Engineer: The target is an (S)-ureidoglycine aminohydrolase cupin domain-containing protein from Alphaproteobacteria.

Target sequence: MSNQTITRIDQNVPVIESDISSEKLVSGNAATKLWNAFSDSTEQFHVGQWSSEPCKLNVSYSENELCVLVEGTATIENQDGESWTYSEGDAFIIPAGFIGTWESVTAVRKIYAAFELA

Starting nanobody, numbered sequentially: EVQLVESGGGLVQPGGSLRLSCAASGFTFEYYVMSWVRQAPGKGLEWVATIFPNGDIAYYVDSVKGRFTISRDNAKKSLYLQMNSLRAEDTAVYYCARESPGHLFGYLVEGVKHRGQGTLVTVSS

Co-folded model of the target and the binder:
């Protein structure tokens, strides 16, 4: 590598805009944005920001994911009906194997660091 | 090493049935959303069906709804596609695919990084 740089986690990378498809959407507005700032050479480690409008999504995590909420309030619920609510400034981990729902109670934006198992 | 091996393809008459299988190894199969995608002669990849890790949630492209059923057996690390009422337009190479990371990049065909060699399905008189 002729140049090594430090990567800022911000919105200056190309945005991937998506309407969450009807198959994952439980309720609400499916509009999401992804700013993936970094993926390592193994494609196992991804870091960036993600945002959504208020909605509730069916989710399945194959990766361990650190989430840091920078805007809004989210409620995560597992298949047993246990739930966790986080707001701006909170950090939490969703582990690999998690199946449940993610609800953006308000519009949300998070910083994520995701580590894909081998 | 992630490995996906499809089987069960063949020649079948219109209206017939086939069951495709996919054997998975080298990863924790039960953590992953899995999909079938297909490529008709001279065409790009087309998403067919997706199933969540516990098997309770499955999605299909409109052209196969009511005819195809995706299923999985996590104990056997296997993915299946039951194809009924086959039509000429179903002729394609069918691929088993692992989606990752689960919720960030979606299940769309352009995000399919890991897939097998495929199995050919020909629907012809």
């Amino acid at each position: 590598m002729s140049n090594q740089t430090i990567t800022r986690i911000d919105q200056n990378v190309p945005v991937i805009e998506s309407d969450i498809s009807s198959e994952k959407l439980v309720s609400g507005n499916a509009a999401t944005k992804l700013w993936n700032a970094f993926s390592d050479s193994t494609e196992q480690f991804h870091v960036g920001q993600w945002s959504s409008e208020p909605c509730k999504l069916n989710v399945s995590y194959s990766e361990n994911e650190l989430c840091v909420l920078v805007e809004g309030t989210a409620t995560i619920e597992n298949q047993d009906g246990e739930s966790w609510t986080y707001s701006e400034g909170d950090a939490f981990i969703i582990p690999a194997g998690f199946i449940g729902t993610w609800e953006s109670v308000t519009a949300v934006r998070k910083i994520y660091a995701a580590f894909e198992l081998a | 090493e992630v490995q996906l091996v499809e089987s069960g393809g063949g020649l079948v008459q219109p209206g017939g049935s086939l069951r495709l299988s996919c054997a998975a190894s080298g990863f924790t199969f039960e953590y992953y959303v899995m999909s079938w995608v297909r490529q008709a002669p001279g065409k790009g990849l087309e998403w067919v069906a997706t199933i969540f890790p516990n098997g309770d949630i499955a999605y299909y492209v409109d052209s196969v709804k009511g005819r195809f059923t995706i299923s999985r057996d996590n104990a056997k690390k296997s993915l299946y596609l039951q194809m009924n009422s086959l039509r000429a337009e179903d002729t394609a190479v069918y691929y088993c695919a692992r989606e990752s990371p689960g919720h960030l990049f979606g299940y769309l065909v352009e995000g399919v990084k890991h897939r097998g060699q495929g199995t050919l399905v020909t629907v012809s008189s």

Analyst: All structures and binding effects here are computed predictions, not experimental measurements.

Engineer: The first candidate is Y31R in CDR1, where the tyrosine rests against the target's A96, G97 and L117. Does binding rise?

Analyst: No, it is predicted to fall, so the starting design remains the parent. The model cannot place this candidate reliably, which leaves the arginine's contacts unknown. A flexible, charged side chain may be a poor replacement for a ring on this largely nonpolar patch.

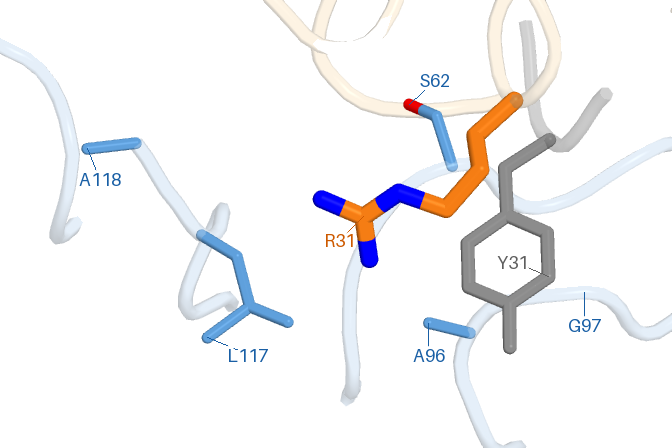
Y31R near target A96, G97 and L117, with the old side chain gray, the new one orange and target residues blue. In every panel, a dashed line is a polar contact in that particular model; the discussion ignores those that don't recur across predictions.

Engineer: In CDR3, L104 touches the target's Y112. Does L104I undermine what the parent does well?

Analyst: No, it keeps pace in the predictions. Isoleucine touches target Y112 and L34, while binder Y59 picks up target K24. These similar hydrophobic side chains seem interchangeable here, and leucine stays.

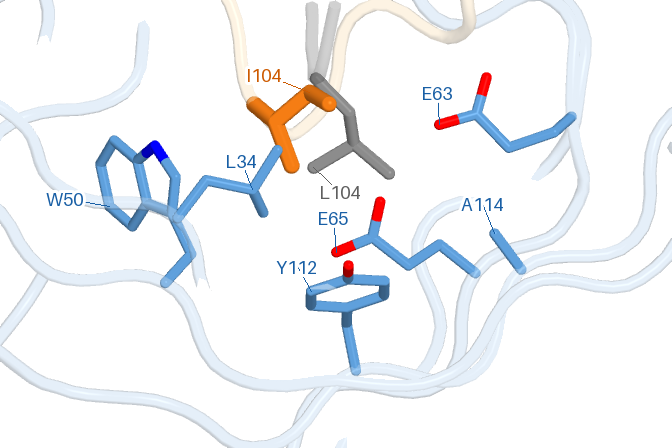
L104I with target residues including L34, W50 and Y112.

Engineer: V33 in CDR1 only grazes the target's S60. Is V33E harmful or helpful?

Analyst: Helpful, apparently, and by a large predicted margin. Glutamate forms a salt bridge with target K24 and sits against S60, hydrogen bonding to it. Binder Y59 also gains contact with target K24 but loses its hydrogen bond to the E23 backbone. The likely benefit is that a carboxylate satisfies charged and polar partners that valine cannot. This candidate becomes the parent.

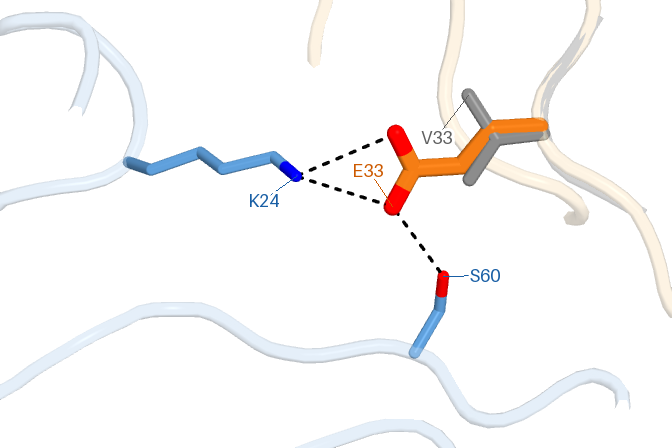
V33E beside target K24 and S60.

Engineer: G26, also in CDR1, has no lasting contact with the target. Does binding rise after G26S?

Analyst: No, predicted binding stays flat. Serine makes no lasting contact either. Elsewhere, binder I57 and Y59 gain interactions while F52 and Y107 lose some, with no evident net benefit. The parent keeps glycine.

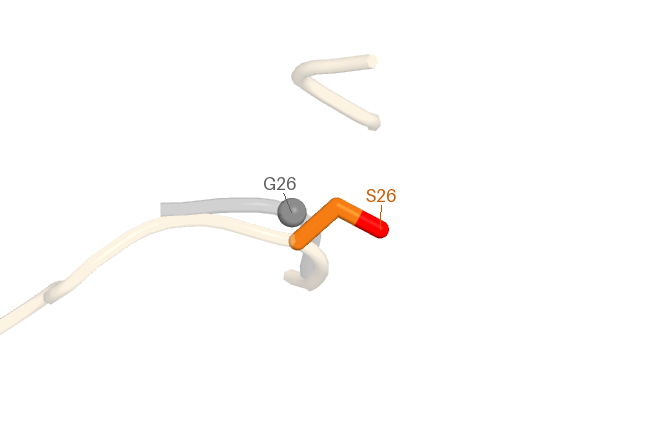
G26S, with no target residue close enough to be drawn.

Engineer: In this parent, Y31 lies against the target's A96 and G97. Does Y31H undermine that fit?

Analyst: No, it holds level in the model. Histidine covers the same residues, which suggests that a smaller flat ring can do the job without the tyrosine hydroxyl. With no gain, Y31 stays.

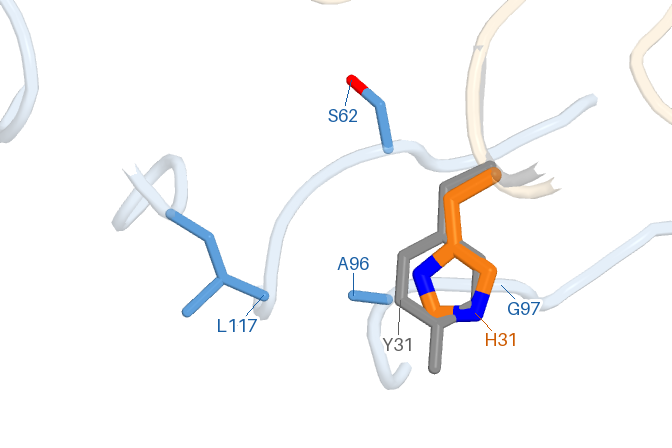
Y31H near target S62, A96, G97 and L117.

Engineer: F105 in CDR3 nestles against the target's L34, N36 and H46. Is F105N harmful or helpful?

Analyst: Neither, according to the prediction. Asparagine only brushes target I20 and W50, and the binder shifts position. Its H103 trades packing against target Y61 for Y112, its L104 leaves target W50 and Y112, and its Y31 and Y107 reach target S62 and I16, respectively. The rearrangement may offset the missing ring. The parent is unchanged.

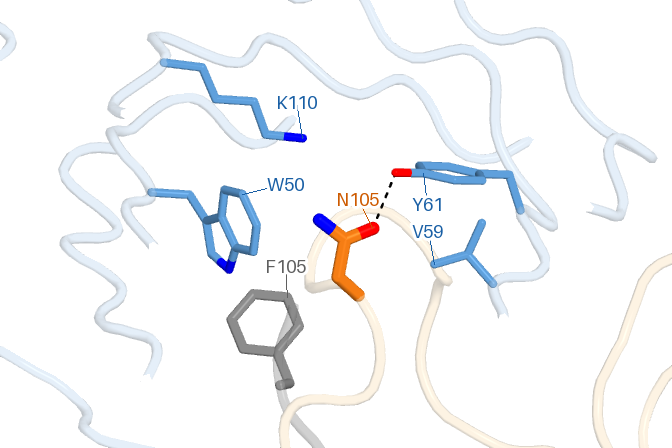
F105N, with the old binder laid onto the new pose, near target W50, V59, Y61 and K110.

Engineer: Y31K puts lysine in place of the ring lying on target A96 and G97. Does binding go up?

Analyst: No, computed binding falls. Lysine only skims target S62, and the salt bridge between binder R98 and target E116 disappears. Since arginine also does worse while histidine holds level, this position seems to prefer a ring to a long, positively charged chain. Tyrosine is retained.

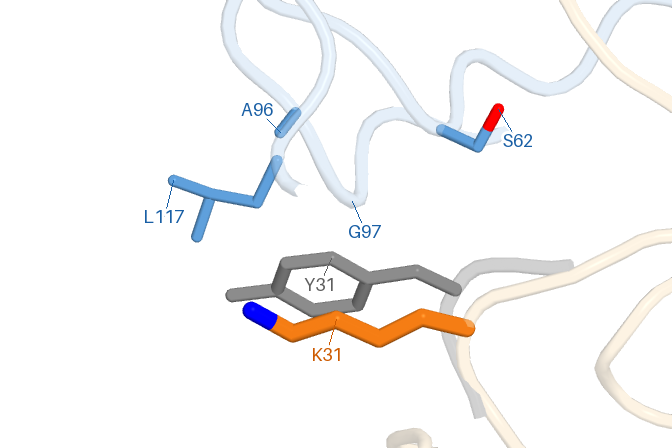
Y31K alongside target S62, A96, G97 and L117.

Engineer: G106 in CDR3 hardly reaches the target's S18. Does G106H set the parent back?

Analyst: No, it is predicted to keep pace. Histidine leans on target I20, so there appears to be room for a side chain, but the added contact brings no clear advantage. Glycine stays.

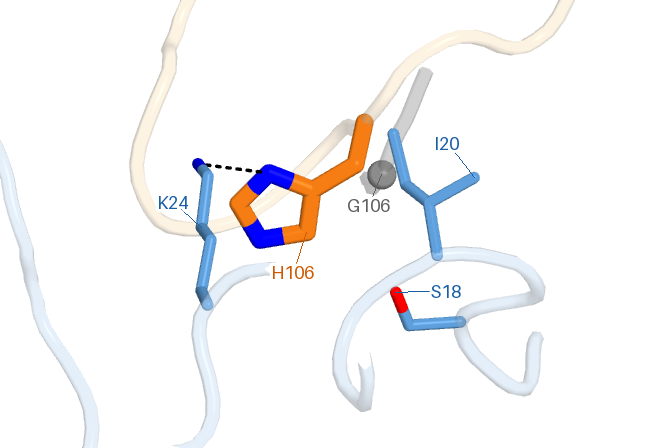
G106H near target S18, I20 and K24.

Engineer: Y59 in CDR2 lies along the target's E23 and K24. Is Y59E harmful or helpful?

Analyst: Helpful, the prediction indicates. Glutamate hydrogen bonds to target S21 and still touches E23, which binder I57 now meets too. The new hydrogen bond may explain the gain, perhaps aided by placing a negative charge near target K24. Y59E joins V33E in the parent.

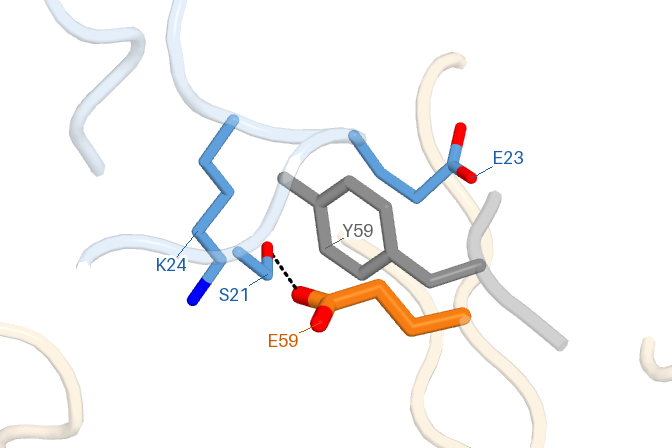
Y59E beside target S21, E23 and K24.

Engineer: E30 in CDR1 makes no persistent target contact. Does shortening it with E30D raise binding?

Analyst: No, modelled binding stays flat. Aspartate also remains out of contact, which probably explains the tolerance. Binder E59 comes close to the like charge of target E23, and binder Y107 loses a hydrogen bond to target K24, without an evident cost. The substitution is not kept.

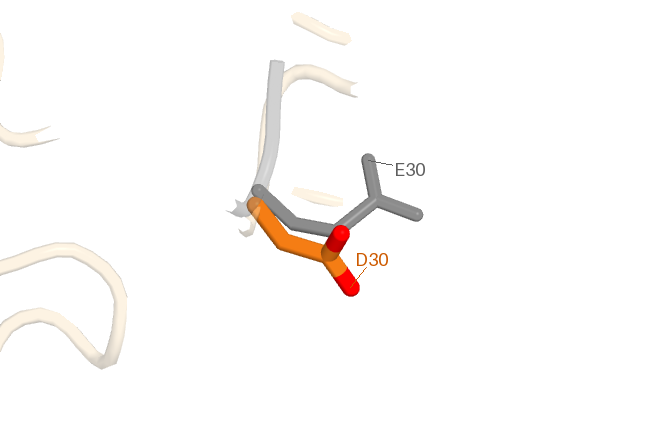
E30D, with no target residue near enough to show.

Engineer: The parent's E59 hydrogen bonds to target S21 and touches E23. Does E59D undermine the design?

Analyst: No, its predicted binding is about the same. Aspartate still touches target E23, with their negative charges close together, but lacks the bond to S21. Binder R98 gains a hydrogen bond to the backbone of target A118. Either that compensates, or an acidic side chain at 59 matters more than the S21 bond itself. E59 stays.

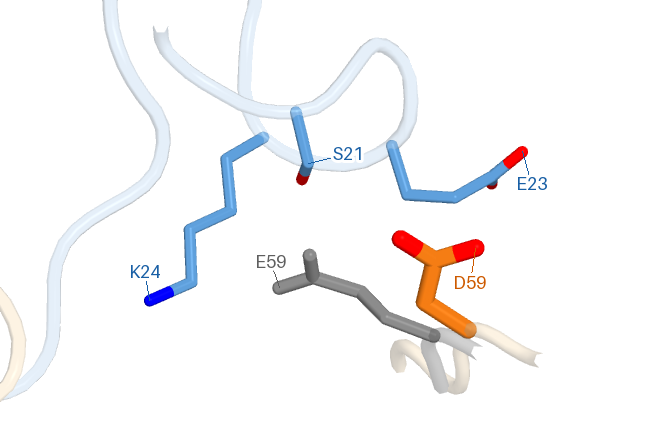
E59D with target S21, E23 and K24.

Engineer: K113 in CDR3 hydrogen bonds to the target backbone at T42 and E43. Does K113R hurt or help?

Analyst: Neither, apparently, in the model. Arginine replaces the backbone bonds with a salt bridge to target E43. That looks like an even exchange of polar interactions, and the parent keeps lysine.

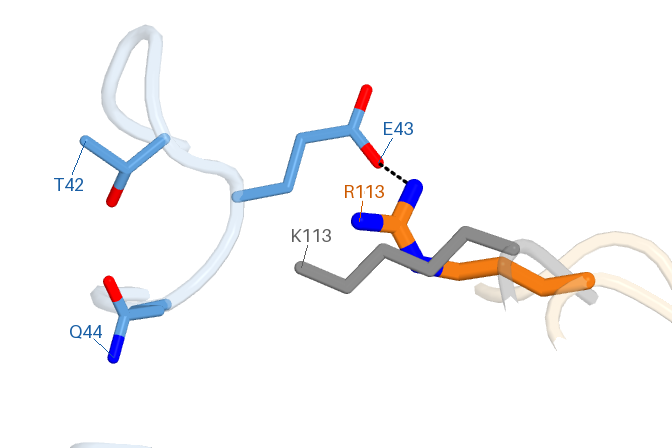
K113R near target T42, E43 and Q44.

Engineer: F105Y adds a hydroxyl to the ring that meets target L34, N36 and H46. Does binding rise?

Analyst: No, it is expected to stay level. Tyrosine makes no consistent contact with the target, which suggests that the phenylalanine's packing contributes little overall. F105 remains in the parent.

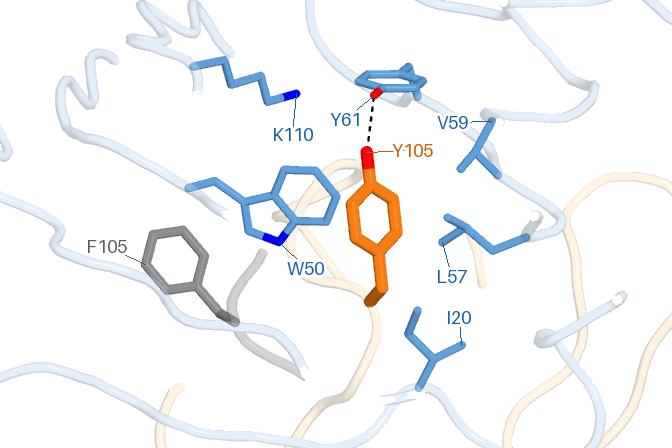
F105Y, with the old binder overlaid on the new pose, near target residues including I20, W50 and Y61.

Engineer: F105Q instead offers an amide to that patch of target L34, N36 and H46. Does it undermine the parent?

Analyst: No, it too keeps pace in the predictions. Glutamine merely grazes target K24. Binder L104 moves from target W50 to H46, binder H103 settles against target E65, and binder Y107 meets target I16 while losing its bond to K24. With asparagine, tyrosine and glutamine all tolerated, position 105 seems permissive. The parent stays as it is.

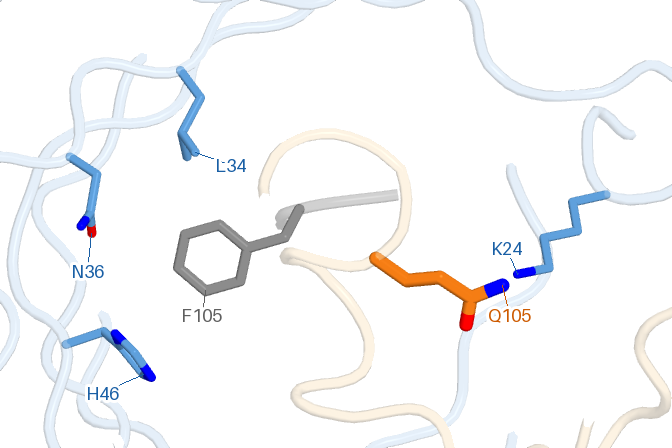
F105Q near target K24, L34, N36 and H46.

Engineer: I57 in CDR2 sits against the target's E23 and N58. Is I57Y harmful or helpful?

Analyst: Harmful, by the prediction. Tyrosine still touches target N58 and adds a hydrogen bond to it, but loses contact with E23. The bulkier ring may fit less well, and a new hydrogen bond need not repay lost packing. Isoleucine is retained.

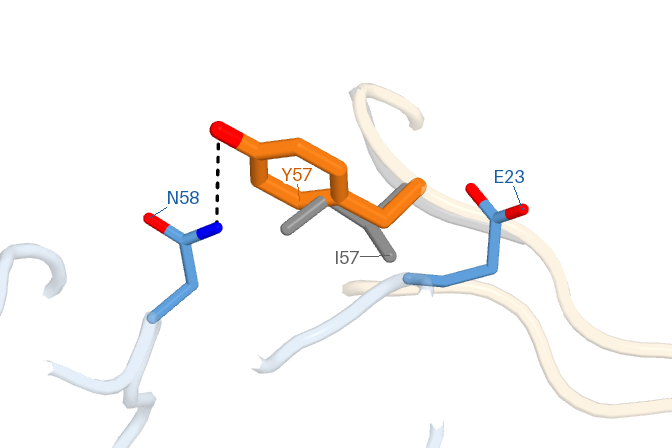
I57Y beside target E23 and N58.

Engineer: P101 in CDR3 touches the target's E63. Does binding rise after P101F?

Analyst: Yes, predicted binding rises. Phenylalanine keeps the contact with target E63 and extends to Q44, H46, A114 and E116. The ring probably fills space that proline leaves open, although removing proline's backbone constraint could also contribute. P101F is carried into the parent.

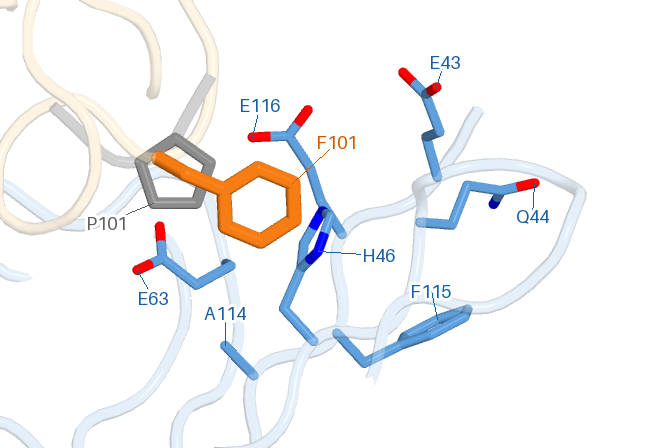
P101F among target Q44, H46, E63, A114 and E116.

Engineer: P53 in CDR2 rests on the target's S60 and I99. Does P53D undermine what this parent does well?

Analyst: Yes, it weakens predicted binding. Aspartate hydrogen bonds to target S60 and still touches I99. Holding a charge against that hydrophobic side chain may cost more than the bond returns, and the loop may also miss proline's rigidity. Proline stays.

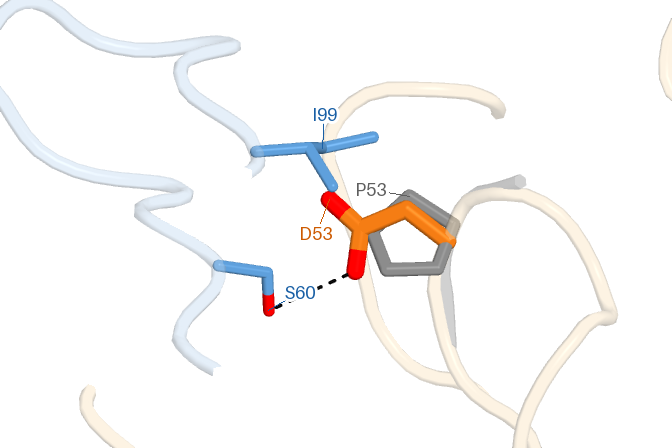
P53D next to target S60 and I99.

Engineer: Which design comes out best overall?

Analyst: V33E+Y59E+P101F, which has a confidently modelled interface and is predicted to bind far better than the start.

Its sequence is: EVQLVESGGGLVQPGGSLRLSCAASGFTFEYYEMSWVRQAPGKGLEWVATIFPNGDIAEYVDSVKGRFTISRDNAKKSLYLQMNSLRAEDTAVYYCARESFGHLFGYLVEGVKHRGQGTLVTVSS

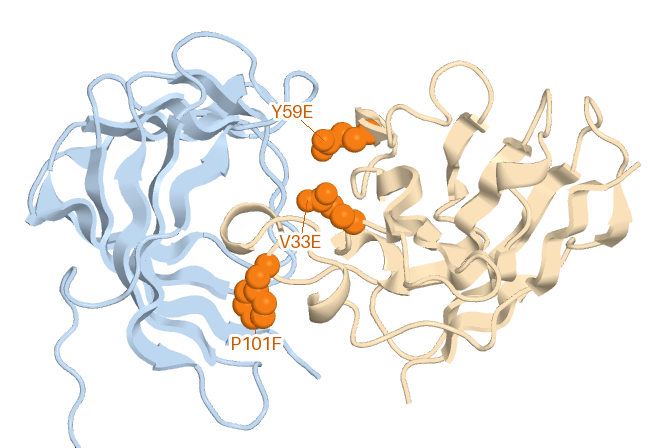
The whole final complex, with the target pale blue, the binder pale orange and the side chains that differ from the start as orange spheres.

Engineer: What does this target want from a binder?

Analyst: The predictions favor acidic side chains around target K24. Binder E33 gives the largest gain, pairing with that lysine and hydrogen bonding to target S60. In the final model, binder E59 also forms a salt bridge with K24, and aspartate does about as well at that position. The predictions also favor phenylalanine at 101, spread across the target surface around H46 and A114, and a ring at 31, tyrosine or histidine, over target A96 and G97. In CDR2, proline suits 53 and isoleucine suits 57.

Other modelled contacts look central, though no substitution tests them. Binder F52 lies along target N58, V59 and S60, binder Y32, R98 and S100 gather around target E116, and binder H103 hydrogen bonds to target E63 and E65. The substitutions tried at binder positions 26, 30, 104, 105, 106 and 113 make little difference.

The predictions argue against lysine or arginine at 31, tyrosine at 57 and aspartate at 53. They favor added negative charge where it has a positive partner, and they do not reward an extra hydrogen bond that comes at the expense of a good fit.